The target is the NIF system FeS cluster assembly NifU N-terminal domain-containing protein from Candidatus Lloydbacteria.

Target sequence: MDPLYQEHILEHYRHPHNRGRLEDFDVKHKGVNVSCGDDLTLYLKWGLPAEGSAQERGTVLKDIAFEGFGCAISQSGASMLSDKVKGMTKEAIRVFEPADMYALYGTTISPAREKCALLALHTLKEALGK

Starting minibinder sequence: GVSSAEADRYIREAERYVDRLRRLPKASAALRREVFEFLFLAHEVVRESGDDEATERFDRTDDEIQRVFFAQ

All structures and binding outcomes described here are computed rather than measured.

## Glu37→Arg

The Glu37→Arg variant is predicted to bind the target better than the starting design. Both side chains lie against target Phe69 from binder helix 2, but binder Phe36 and Gln66 now pack more widely, while binder Arg32 loses its salt bridge to target Asp38. The benefit may therefore be indirect. This variant becomes the reference, the best design so far, on which further replacements are made.

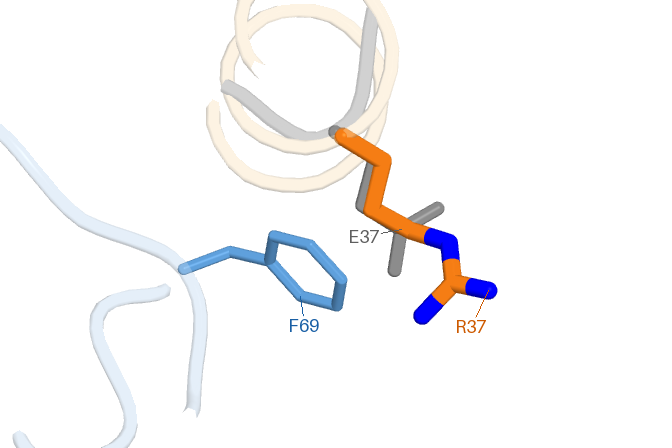
Glu37→Arg beside target Phe69, with the old side chain in gray, the new one in orange and the target in blue. Each close-up shows one of several predicted models, with close polar atoms joined by dashes; some don't hold up in repeat predictions, and the text doesn't count them.

## Arg32→Met

The Arg32→Met variant is expected to bind more strongly than the reference. In helix 2, arginine rests against target Cys36, which methionine only grazes, so the contacts do not explain the gain. Met32 is carried forward.

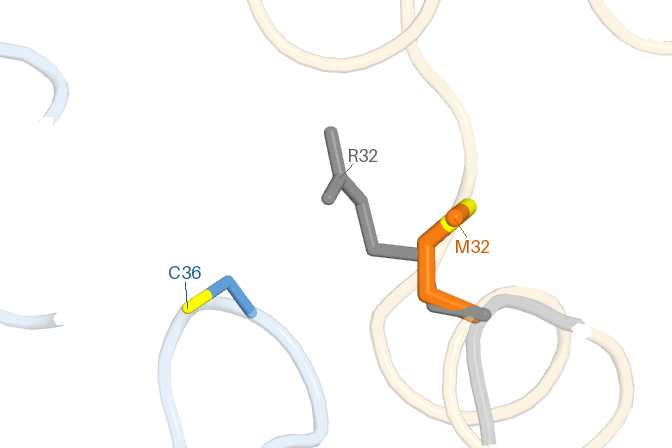
Arg32→Met beside target Cys36.

## Phe36→Val

Compared with the reference, the Phe36→Val variant is predicted to bind far worse. Valine in this helix 2 position still meets target Phe69, Gly70 and Cys71, but presumably covers them less fully than a broad, flat ring. Elsewhere, binder Arg67 loses a salt bridge to target Asp2. Phe36 stays.

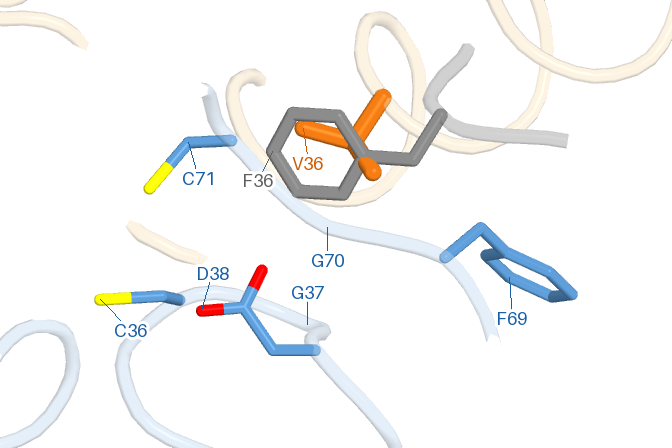
Phe36→Val among target Cys36 to Asp38 and Phe69 to Cys71.

## Asp63→Leu

Replacement Asp63→Leu raises the predicted affinity. This helix 3 position exchanges a salt bridge with target Arg14 for nonpolar contact with target Leu4. The new packing may help, as may leucine's greater tendency to form helices. Leu63 joins the reference.

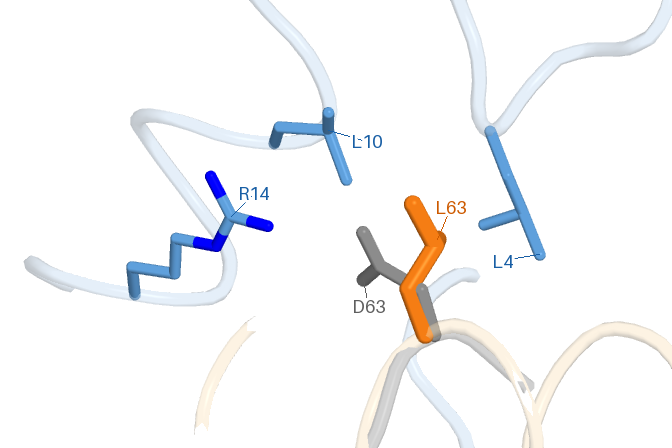
Asp63→Leu with target Leu4, Leu10 and Arg14.

## Phe36→Met

The Phe36→Met variant falls far behind the reference in the predictions. Methionine reaches target Gly70 and Cys71 but gives up the ring's contacts with target Gly37 and Phe69. A flexible nonpolar chain seems a poor substitute for an aromatic face, and Phe36 is retained.

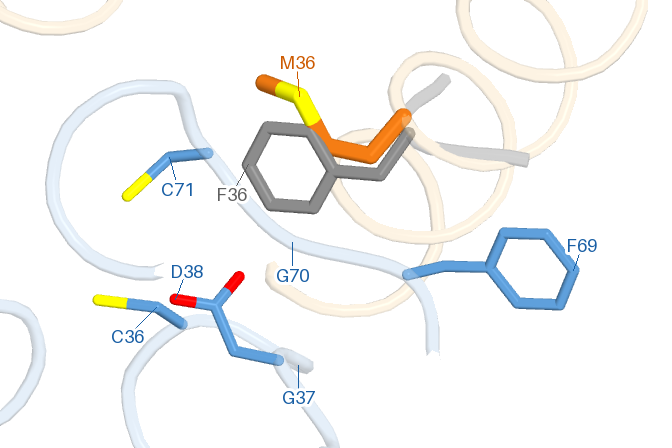
Phe36→Met among target Cys36 to Asp38 and Phe69 to Cys71.

## Gln66→Trp

For the Gln66→Trp variant, modelled affinity falls sharply. From helix 3, glutamine hydrogen-bonds to target Tyr13 and the backbone of target Ala72. Tryptophan keeps the Tyr13 bond and the packing but loses the backbone bond. That loss, or the added bulk, may account for the result. Gln66 stays.

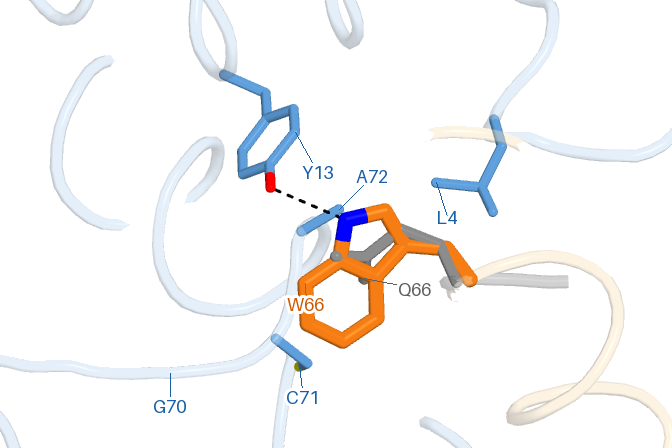
Gln66→Trp with target Leu4, Tyr13, Gly70, Cys71 and Ala72.

## Asp62→Glu

The Asp62→Glu variant is expected to bind the target far worse. Either acid in this helix 3 position touches and hydrogen-bonds to target Tyr13, so the contacts offer no clear cause. The longer chain may hold that bond only under strain. Asp62 is retained.

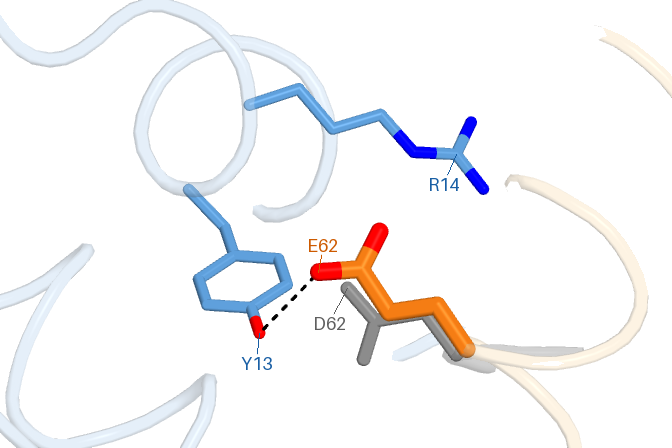
Asp62→Glu beside target Tyr13 and Arg14.

## His43→Tyr

The His43→Tyr variant is predicted to bind less strongly. Histidine, in helix 2, forms a hydrogen bond to the backbone of target Arg14, whereas tyrosine merely leans on that residue. The larger ring may be unable to place its polar group suitably. The reference keeps His43.

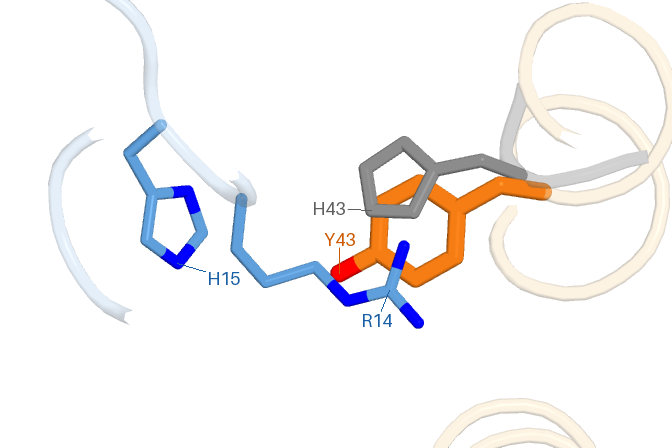
His43→Tyr beside target Arg14 and His15.

## Phe69→Glu

Set against the reference, the binder's Phe69→Glu variant has far worse computed binding. In the reference, the helix 3 ring covers target Cys36, Cys71 and Arg113. Glutamate keeps a backbone hydrogen bond to Arg113 and adds a salt bridge there, but loses the packing. A charge may be poorly tolerated beside the cysteines, and the replacement is dropped.

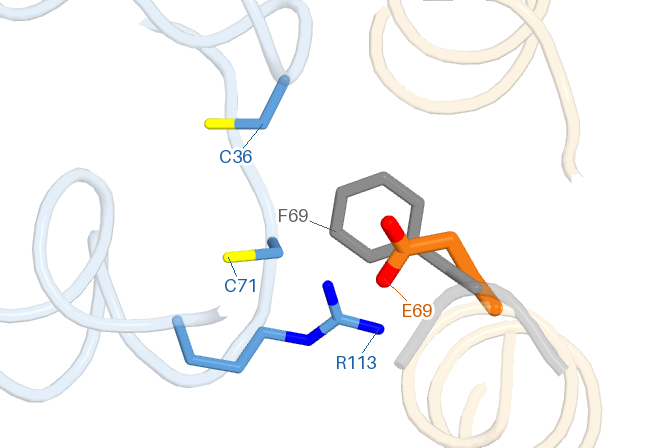
Binder Phe69→Glu with target Cys36, Cys71 and Arg113.

## Arg67→Lys

Replacement Arg67→Lys leaves predicted affinity about unchanged. Lysine preserves this helix 3 position's contact with target Tyr5 but not its salt bridge to target Asp2. That bridge may be dispensable, or offset by a new one between binder Asp59 and target Arg14. Arg67 remains.

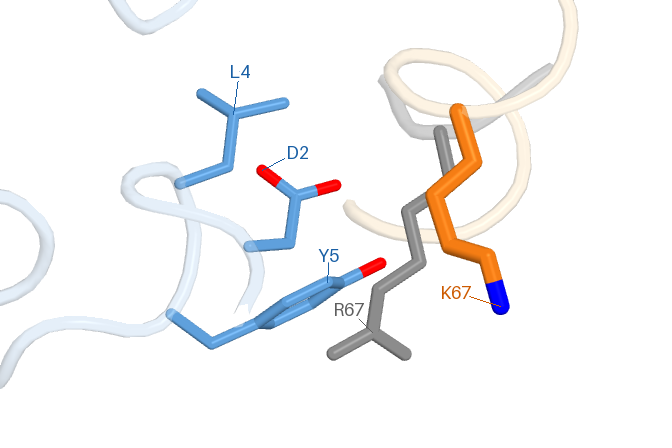
Arg67→Lys with target Asp2, Leu4 and Tyr5.

## Leu63→Glu

The Leu63→Glu variant roughly matches the reference in the predictions. Glutamate leaves target Leu4 and restores the salt bridge that aspartate made with target Arg14. Since leucine and glutamate both suit helices better than aspartate, the earlier gain may reflect helix stability more than any particular contact. Leu63 stays.

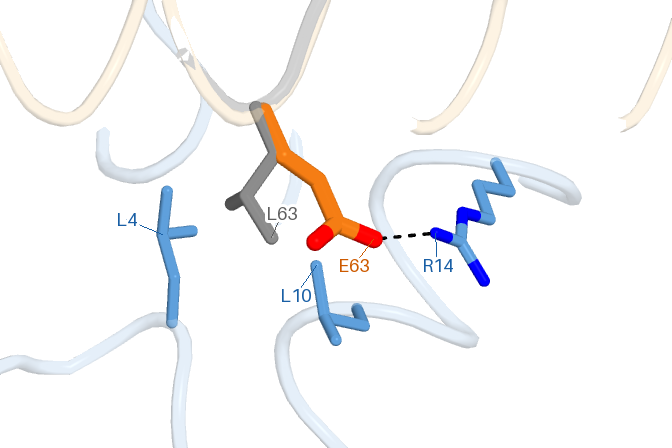
Leu63→Glu with target Leu4, Leu10 and Arg14.

## Phe70→Lys

For the Phe70→Lys variant, expected affinity drops steeply. The helix 3 phenylalanine nestles among target Leu4, Cys71, Ile73 and Arg113. The variant cannot be placed reliably on the target, so its contacts are unknown, but a positive charge plausibly suits neither the nonpolar patch nor the arginine. Phe70 is retained.

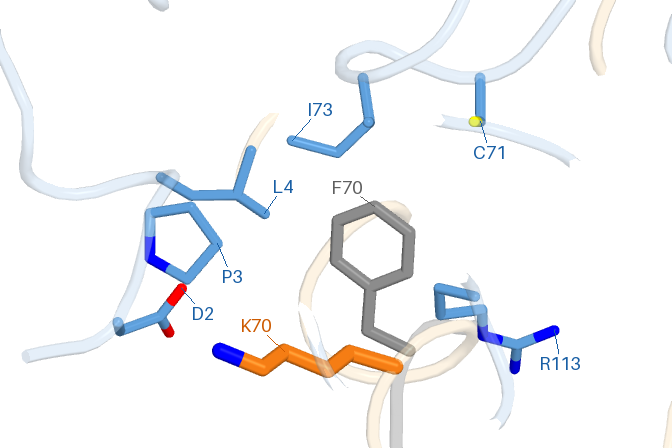
Phe70→Lys laid onto the earlier design's pose, near target Leu4, Cys71, Ile73 and Arg113.

## Phe69→Leu

The binder's Phe69→Leu variant is expected to bind about as well as the reference. Leucine makes no lasting contact to replace those of the ring with target Cys36, Cys71 and Arg113, although binder Met32 now settles against target Cys36. This suggests that glutamate suffers more from its charge than from the missing ring. The reference is unchanged.

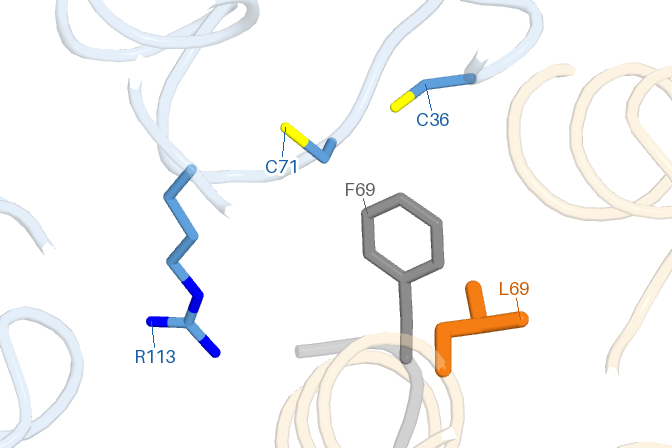
Binder Phe69→Leu with target Cys36, Cys71 and Arg113.

## Gln72→Asp

The Gln72→Asp variant is predicted to bind more strongly. At the binder's C-terminus, glutamine only brushes target Arg113, whereas aspartate forms a salt bridge with it. This charge pairing is a likely contributor, though other contacts also shift: binder Asp59 pairs with target Arg14, and binder Leu63 moves from target Leu4 to Tyr5 and Leu10. Asp72 is carried forward.

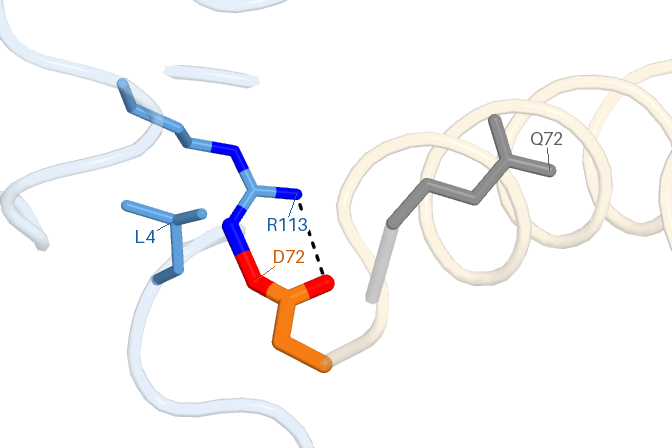
Gln72→Asp near target Leu4 and Arg113, with the old binder laid onto the new pose.

## Phe36→Ile

Relative to the reference, the Phe36→Ile variant has far worse modelled binding. Phenylalanine spans target Phe69, Gly70 and Cys71, while no dependable arrangement emerges with isoleucine. Together with valine and methionine, this suggests that the site needs the ring's shape as well as its nonpolar character. Phe36 stays.

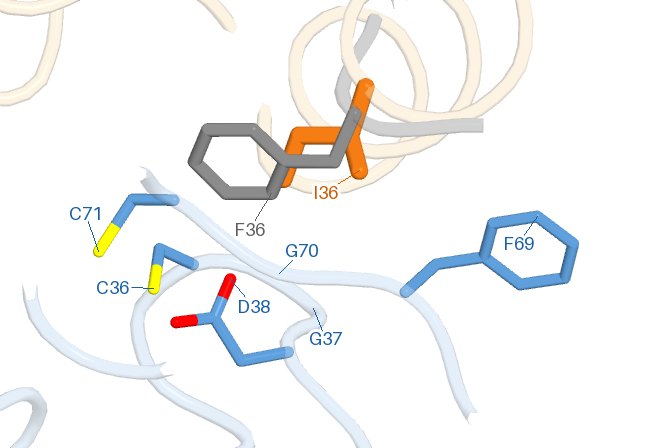
Phe36→Ile among target Cys36 to Asp38 and Phe69 to Cys71.

## Gln66→Leu

Replacement Gln66→Leu greatly lowers predicted affinity. The variant's placement is uncertain, but a leucine side chain cannot reproduce glutamine's hydrogen bonds to target Tyr13 and the Ala72 backbone. As with tryptophan, loss of the amide is a plausible cause. Gln66 is retained.

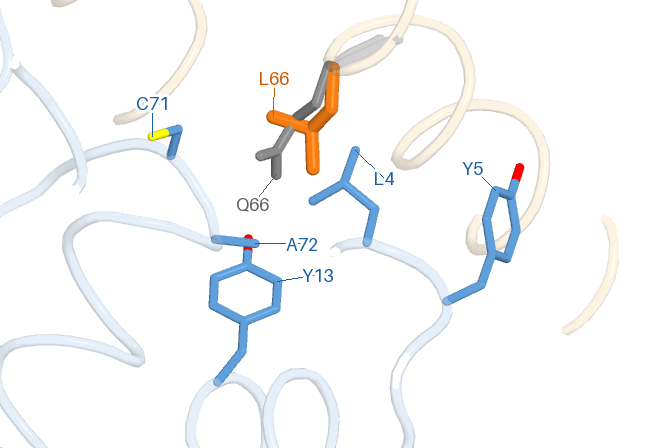
Gln66→Leu with target Leu4, Tyr5, Tyr13, Cys71 and Ala72.

## What the target asks of a binder

The best design of the series combines Glu37→Arg, Arg32→Met, Asp63→Leu and Gln72→Asp. It is predicted to bind far better than the start, with a confidently modelled interface.

Final sequence: GVSSAEADRYIREAERYVDRLRRLPKASAALMREVFRFLFLAHEVVRESGDDEATERFDRTDLEIQRVFFAD

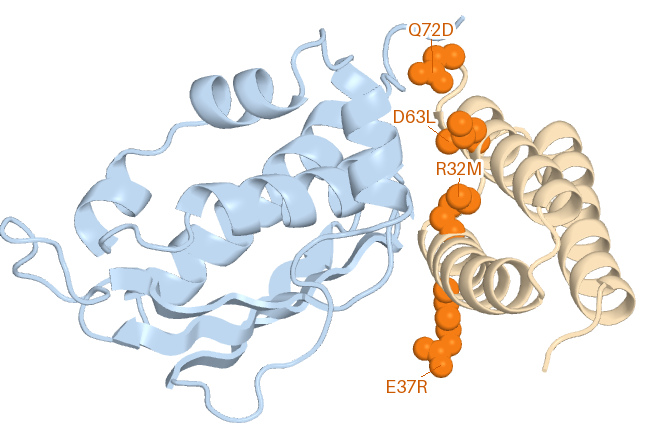
The final complex, with the target in pale blue, the binder in pale orange and the side chains that differ from the start as orange spheres.

The predictions favor an interface built on binder helices 2 and 3, with Phe36 against the target's Phe69 to Cys71 loop and Phe70 against target Cys71, Ala112, Arg113 and Cys116. They also favor closely fitted polar groups: binder Asp62 and Gln66 at target Tyr13, with Gln66 also reaching the target Ala72 backbone. Histidine is preferred to tyrosine at binder position 43, beside target Arg14.

Around this core, the predictions favor a binder with Met32, Arg37 and a terminal aspartate facing target Arg113. They accept leucine or glutamate at binder position 63, arginine or lysine at 67, and phenylalanine or leucine at 69. They weigh strongly against aliphatic side chains at 36, a longer acid at 62, tryptophan or leucine at 66, glutamate at 69 and lysine at 70.